User: The target is a polymerase nucleotidyl transferase domain-containing protein from Spirochaetota: MDAFEKIRYNGIKIDKETITVIARKYGIKELSVFGSSIRDDFNENSDIDFLVVFDSSKEISLFDLLEIEQYFEDKLGRRVDLVEADGLVNPIRKKEILNTKMVLYVA

The starting design is an 83-residue minibinder: SRVIRRKLRQLERFVREVERRIESGEFSGRELREEERLLRRLIRFLERRIRDNDDFSEREIANFQRAIDEANRLVERIFARNQ

The predicted pose of the binder on its target:
Amino acid sequence: MDAFEKIRYNGIKIDKETITVIARKYGIKELSVFGSSIRDDFNENSDIDFLVVFDSSKEISLFDLLEIEQYFEDKLGRRVDLVEADGLVNPIRKKEILNTKMVLYVA
Amino acid sequence: SRVIRRKLRQLERFVREVERRIESGEFSGRELREEERLLRRLIRFLERRIRDNDDFSEREIANFQRAIDEANRLVERIFARNQ
Repeated sequence: MDAFEKIRYNGIKIDKETITVIARKYGIKELSVFGSSIRDDFNENSDIDFLVVFDSSKEISLFDLLEIEQYFEDKLGRRVDLVEADGLVNPIRKKEILNTKMVLYVA
Repeated sequence: SRVIRRKLRQLERFVREVERRIESGEFSGRELREEERLLRRLIRFLERRIRDNDDFSEREIANFQRAIDEANRLVERIFARNQ
């Protein structure tokens, strides 16, 4: 089951073109979903968790992250938590996320 | 992490810049409203990172909380000035 099918099962509807627009603007190398977004306990109060990897040549500011988060919130109609892969330092949690994530976009 | 500390420094620099502009009187009502809106979004972003992410040390959490407290105080100053 691909990632788009999985999150659509939870009522999360987004297409590849919507992701591509913002990914090209900010140099997103990979975008994935993880957490409750891909589990059966997802509900109306759940945030959508995205894991993002940026092109290493790009310097992404805090304001850039807020703009990307807002873009997805506007498109999806619910709260988004945008997590940078480079910001994950707990090795147990990082391994959990990387083992369970589902990739939506690769540049 | 290094990435998170850089973002904390960016928030702190932004807060100081907004404070400087308020003190100098270099603003319009529209600019102040945009700054308040941006600050509230930044505060929400950092609060979510603290709440939902267990990758932070106690020291890092304290640093984030201090920065959030400073940003909240600035939001209150902007709100009071626009009344």

How does it sit on the target?

Expert: Its first two helices lie against a largely hydrophobic target helix bearing Leu62, Phe63, Leu65 and Leu66, which the binder's Phe14, Leu38, Leu42 and Phe45 cover between them. Binder Gln10 hydrogen-bonds to the backbone of target Leu62, while binder Lys7 and Arg48 form salt bridges with target Glu84 and Glu69, respectively. Just past the second helix, binder Asp54 and Asp55 meet the target stretch from Leu88 to Arg93. Every structure and outcome here is computed, not measured.

User: The first round mutates the binder with Phe14Leu. What happens?

Expert: It underperforms the starting design in silico. Phe14, in the first helix, rests against target Phe63, and with leucine the complex cannot be modelled with confidence. A shorter, branched side chain may cover that ring less well.

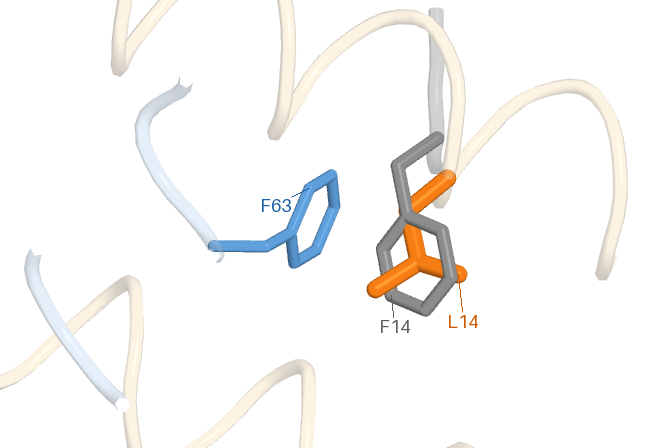
Phe14Leu overlaid on the earlier pose near target Phe63, with the old side chain gray, the new one orange and target residues blue. Only one of the repeated predictions is pictured each time, with dashes for its possible hydrogen bonds; the text counts only contacts that most of the models share.

User: What about Leu42Tyr?

Expert: This mutation underperforms in silico. Leu42, in the second helix, nestles among target Leu62, Phe63 and Leu66. No reliable pose emerges with tyrosine, whose large ring and polar hydroxyl probably fit poorly in that hydrophobic space.

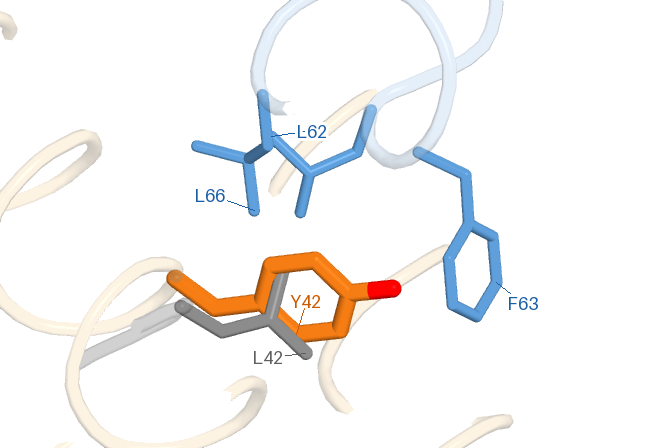
Leu42Tyr beside target Leu62, Phe63 and Leu66.

User: And Ser1Val, at the binder's N-terminus?

Expert: The predicted result is about the same. Serine only grazes target Asp86, Gly87 and Val89, whereas valine settles against Val89. Elsewhere, binder Arg44 comes near the similarly charged target Arg79. The added contact brings no evident benefit, and Ser1 stays.

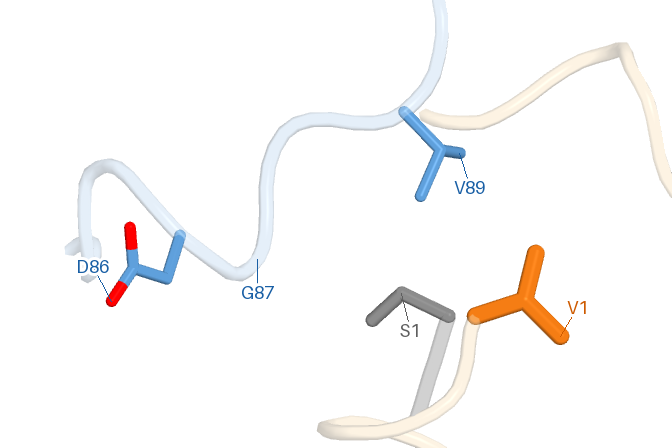
Ser1Val near target Asp86, Gly87 and Val89.

User: How does Arg48Lys fare?

Expert: It draws level with the starting design in silico. Arg48, in the second helix, pairs with target Glu69. Lysine instead pairs with target Asp47 and lies against Asp81, while binder Arg49 picks up Glu69. This acidic area seems to allow several arrangements of positive charge. Arg48 is kept.

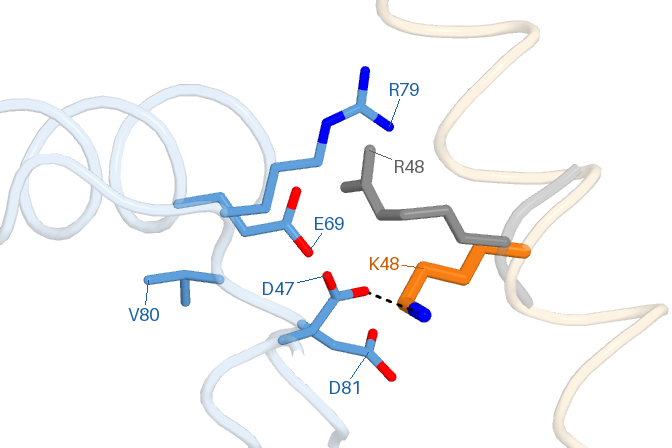
Arg48Lys with target Asp47, Glu69, Arg79, Val80 and Asp81.

User: What does Asn53Glu do?

Expert: It outperforms the starting design in silico by a wide margin and becomes the best design so far. Asn53, at the end of the second helix, has no consistent contact with the target. Glutamate lies against target Leu88 and Val89, hydrogen-bonds to the backbone of Val89 and Asn90, and forms a salt bridge with Arg93. Binder Asp52 also pairs with Arg93, although binder Arg44 approaches the like charge of target Arg79. The longer side chain plausibly anchors this end of the helix to the target loop.

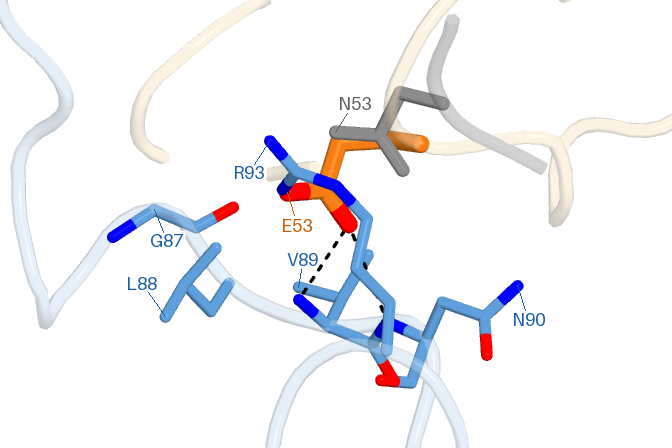
Asn53Glu, with the old binder overlaid on the new pose, near target Gly87, Leu88, Val89, Asn90 and Arg93.

User: With Glu53 in place, what comes of Leu38Tyr?

Expert: It heavily underperforms the best design so far in silico. Leu38, in the second helix, touches target Phe63, and tyrosine reaches both Phe63 and Leu66. However, binder Val3 loses target Asp86 and Gly87, and binder Lys7 loses target Leu65. The bulky ring may shift the binder enough to loosen the first helix.

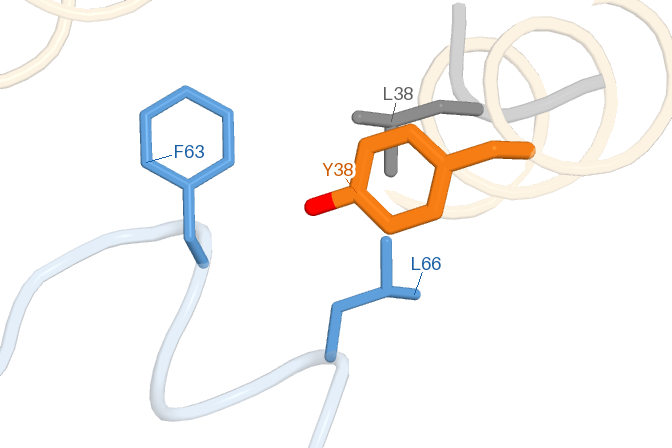
Leu38Tyr against target Phe63 and Leu66.

User: And Leu46Glu?

Expert: In silico, it underperforms by a long way. Leu46, in the second helix, only brushes target Leu62, yet glutamate leaves the binder without a dependable pose. So light a contact hardly explains the loss. A charge may be costly beside the hydrophobic patch, or the leucine may support the binder's own fold.

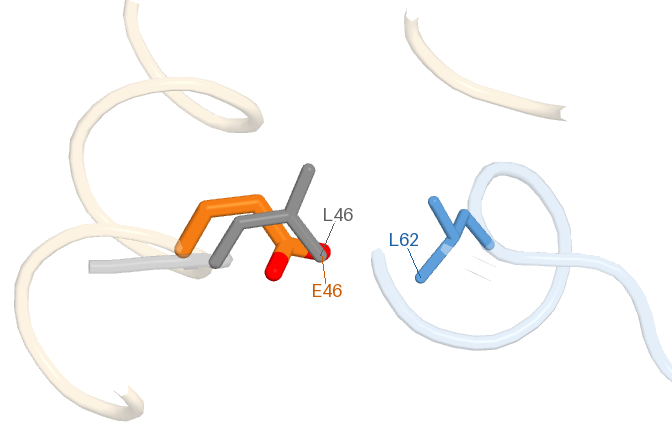
Leu46Glu near target Leu62.

User: What happens with Leu42Gln?

Expert: This variant underperforms severely in silico. Leucine's contacts with target Leu62, Phe63 and Leu66 give way to an uncertain pose. Glutamine is broadly similar in size, so the likely problem is a polar amide among side chains that offer it no hydrogen-bonding partner.

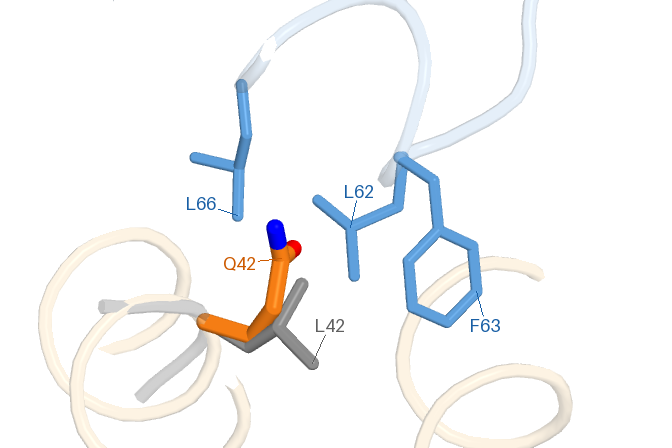
Leu42Gln overlaid on the earlier pose, with target Leu62, Phe63 and Leu66.

User: How about Phe45Tyr?

Expert: It outperforms the best design so far in silico and is carried forward alongside Glu53. The ring, in the second helix, keeps its contacts with target Leu62, Leu65, Leu66 and Glu69. Tyrosine adds a hydrogen bond to the backbone of target Leu82, while binder Arg49 gives up its own bond to that backbone. The hydroxyl presumably helps because it finds a partner without disturbing the ring's packing.

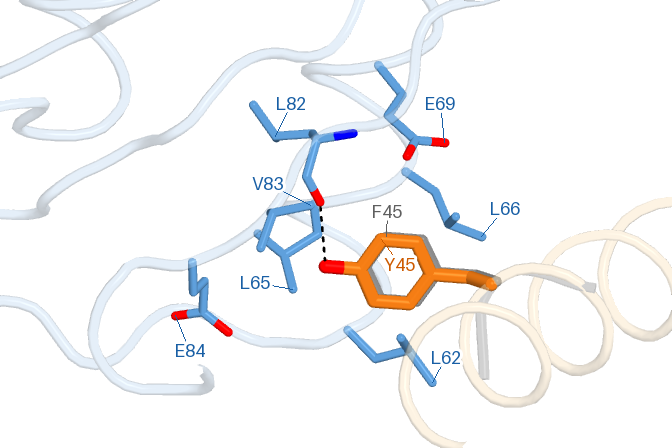
Phe45Tyr among target Leu62, Leu65, Leu66, Glu69, Leu82, Val83 and Glu84.

User: What is the effect of Gln10Asn?

Expert: It underperforms sharply in silico. Gln10, in the first helix, lies against target Ser61 and hydrogen-bonds to the backbone of Leu62. With asparagine, the binder's placement becomes uncertain. The amide is the same but the side chain is one carbon shorter, which suggests that reach matters here.

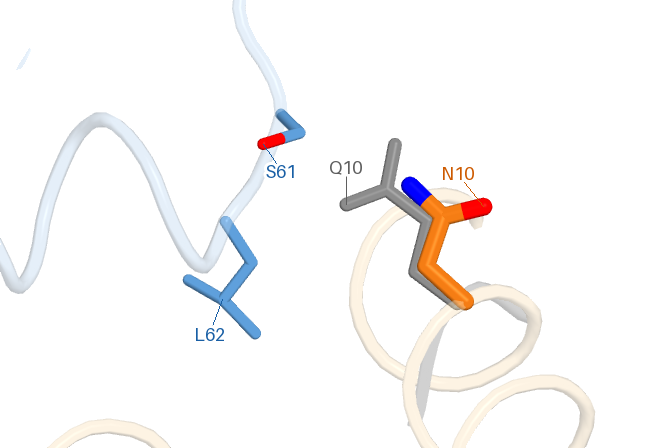
Gln10Asn beside target Ser61 and Leu62.

User: And Ile78Leu, in the third helix?

Expert: The computed outcome is essentially unchanged. Neither residue makes lasting contact with the target, and swapping similar hydrophobic side chains probably disturbs the fold little. Ile78 remains.

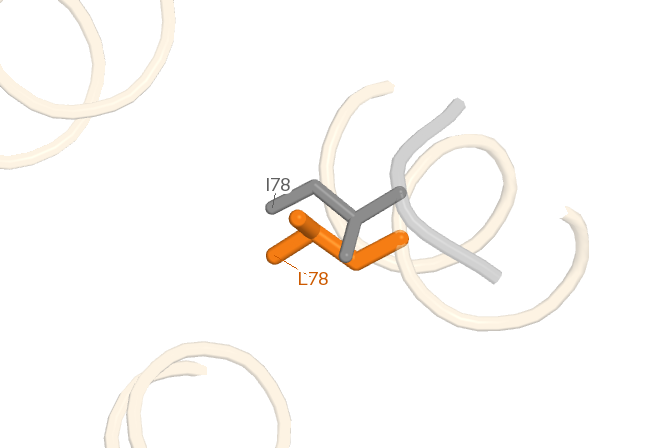
Ile78Leu, with no target residue close enough to draw.

User: Where does Leu38Glu land?

Expert: It underperforms in silico, and the drop is large. Leucine sits against target Phe63, but glutamate yields no trustworthy pose. A carboxylate is a poor partner for that ring. Taken with the tyrosine result, this suggests the position prefers a moderately sized, nonpolar side chain.

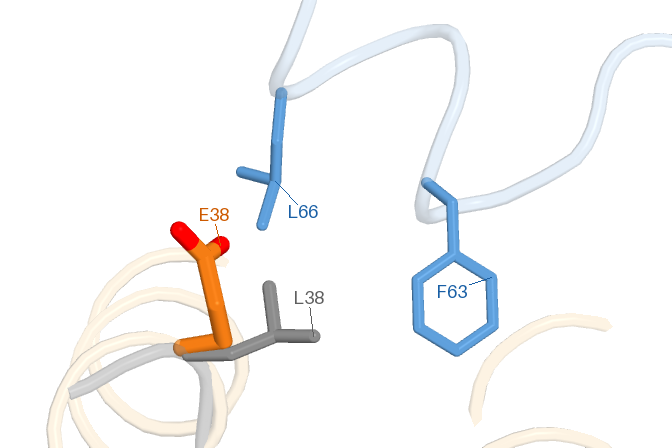
Leu38Glu overlaid on the earlier pose, near target Phe63 and Leu66.

User: What about Asp55Leu?

Expert: It roughly ties with the best design so far in silico. In the loop after the second helix, aspartate and leucine both rest on target Asn90, so that contact appears not to need a charge. The design retains Asp55.

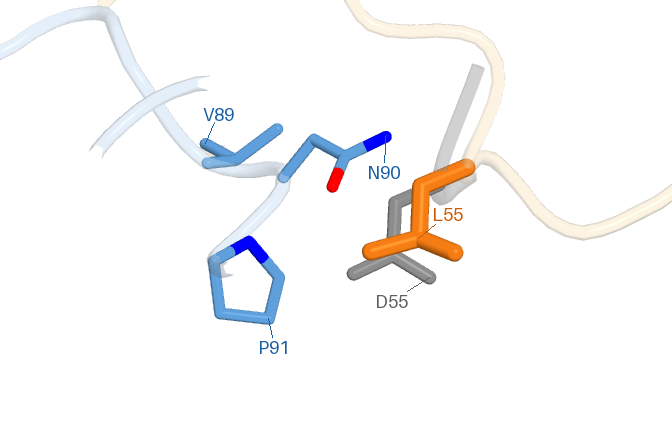
Asp55Leu near target Val89, Asn90 and Pro91.

User: How does Glu53Ser compare?

Expert: Serine underperforms glutamate in silico. It only skims target Val89, giving up the packing on Leu88 and Val89, the backbone hydrogen bonds and the Arg93 salt bridge. It is probably too small to engage this loop.

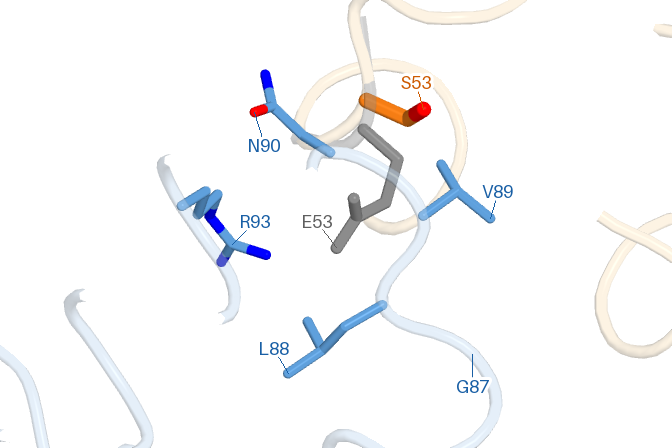
Glu53Ser with target Gly87, Leu88, Val89, Asn90 and Arg93.

User: And Glu53Val?

Expert: Valine is on a par with glutamate in silico. It lacks the hydrogen bonds and salt bridge but still packs against target Val89. Its neighbours adjust: binder Asp52 meets target Leu88 and moves away from the like charge of target Asp81, and binder Asp54 replaces Asp55 against target Asn90. The salt bridge therefore looks dispensable. What glutamate and valine share, and asparagine and serine lack, is firm contact with Val89. Glu53 stays.

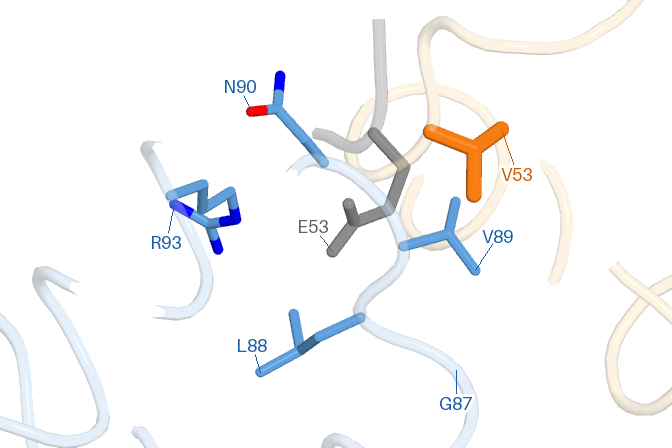
Glu53Val with target Gly87, Leu88, Val89, Asn90 and Arg93.

User: What does Leu42Ala give?

Expert: It outperforms the best design so far in silico and takes its place, keeping Tyr45 and Glu53. Where leucine presses on target Leu62, Phe63 and Leu66, alanine only lightly touches Leu62 and Leu66, so the contacts alone do not explain the gain. A small, nonpolar, helix-favoring residue may let the surrounding side chains seat more comfortably. That would also fit the losses with bulky tyrosine and polar glutamine, though those come from earlier versions of the binder.

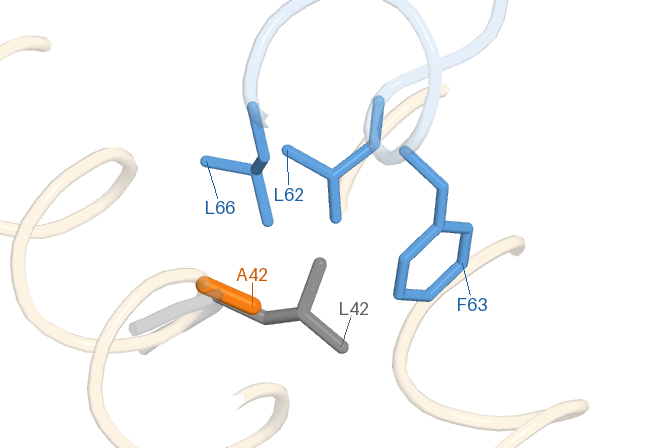
Leu42Ala beside target Leu62, Phe63 and Leu66.

User: On that design, how does Phe14Lys do?

Expert: It makes little difference in silico. Lysine lies against target Phe63 as phenylalanine does, while binder Arg41 loses touch with target Gln70. Lysine's long carbon chain may cover the ring in a way leucine cannot, but the binder has also changed since the leucine round, so the comparison is loose. Phe14 is retained.

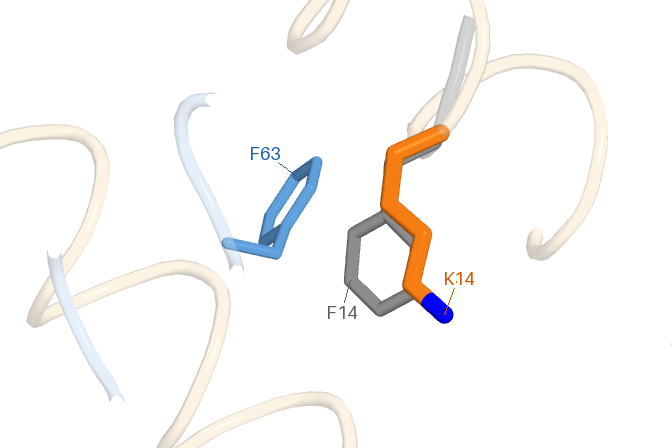
Phe14Lys against target Phe63.

User: What about Arg2Ala?

Expert: The prediction hardly moves. At the start of the first helix, neither arginine nor alanine engages the target consistently, so there seems to be little to gain or lose. Arg2 stays.

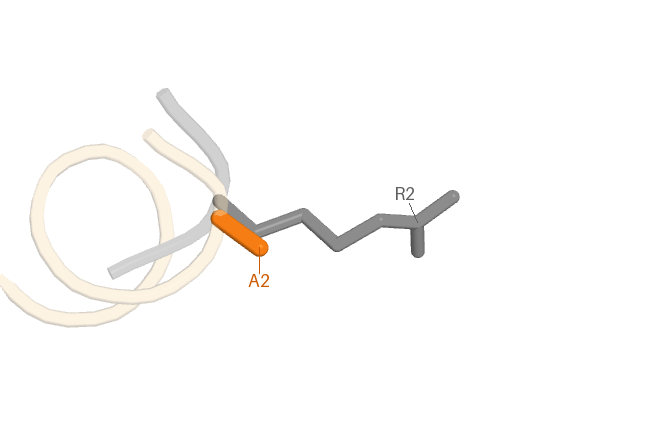
Arg2Ala, with no target residue near enough to show.

User: And Arg41Ala?

Expert: It performs comparably in silico and is not adopted. Arg41, in the second helix, contacts target Leu66 and Gln70, hydrogen-bonds to the Leu66 backbone and pairs with Glu69. Alanine keeps only the packing on Leu66, and binder Leu38 also loses target Phe63. The contacts do not explain this tolerance, though polar interactions exposed to water often contribute little overall.

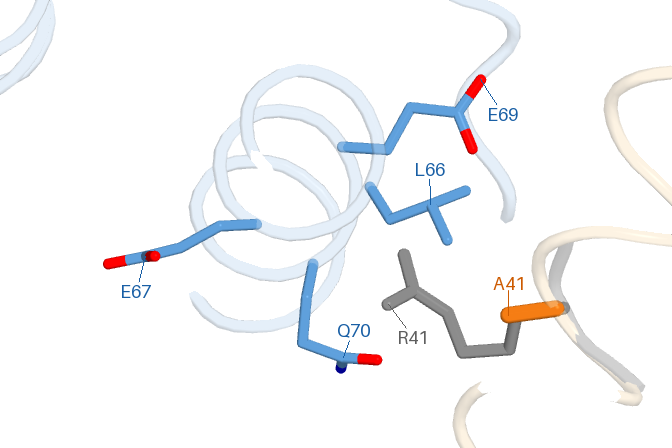
Arg41Ala near target Leu66, Glu67, Glu69 and Gln70.

User: Which design is best overall?

Expert: The one carrying Leu42Ala/Phe45Tyr/Asn53Glu. It far outperforms the starting design in silico, and its interface is predicted with confidence.

Its sequence is: SRVIRRKLRQLERFVREVERRIESGEFSGRELREEERLLRRAIRYLERRIRDEDDFSEREIANFQRAIDEANRLVERIFARNQ

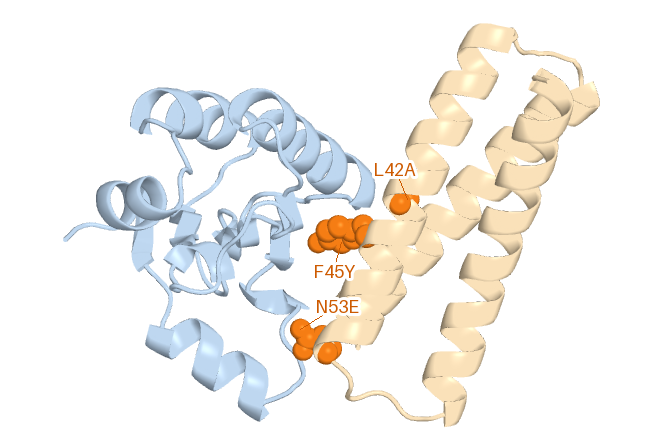
The whole final complex, with the target pale blue, the binder pale orange and the side chains that differ from the start as orange spheres.

User: What does this target want from a binder?

Expert: The predictions favor well-fitted, mostly nonpolar cover for the target's Leu62, Phe63, Leu65 and Leu66. On the binder, that means leucine at 38 and 46, a small alanine at 42, and tyrosine at 45, where the ring covers the patch and the hydroxyl can reach the backbone of target Leu82. Phenylalanine or lysine at 14 can lie against target Phe63.

On either side, the predictions favor glutamine at binder position 10, long enough to reach the backbone of target Leu62, and a residue at 53 that packs against target Val89. Glutamate does this while adding hydrogen bonds and a salt bridge, and valine serves about as well. Binder Lys7 and Val3 contact target Glu84 and Asp86, respectively, but their importance is untested. Positions 1, 2, 41, 48, 55 and 78 each tolerate the substitution tried.

The predictions disfavor negative charge at binder positions 38 and 46, tyrosine at 38 or 42, a polar amide at 42, leucine at 14, and short polar side chains at 10 or 53. Near the hydrophobic patch, a side chain's fit appears to matter more than how much of the target it touches.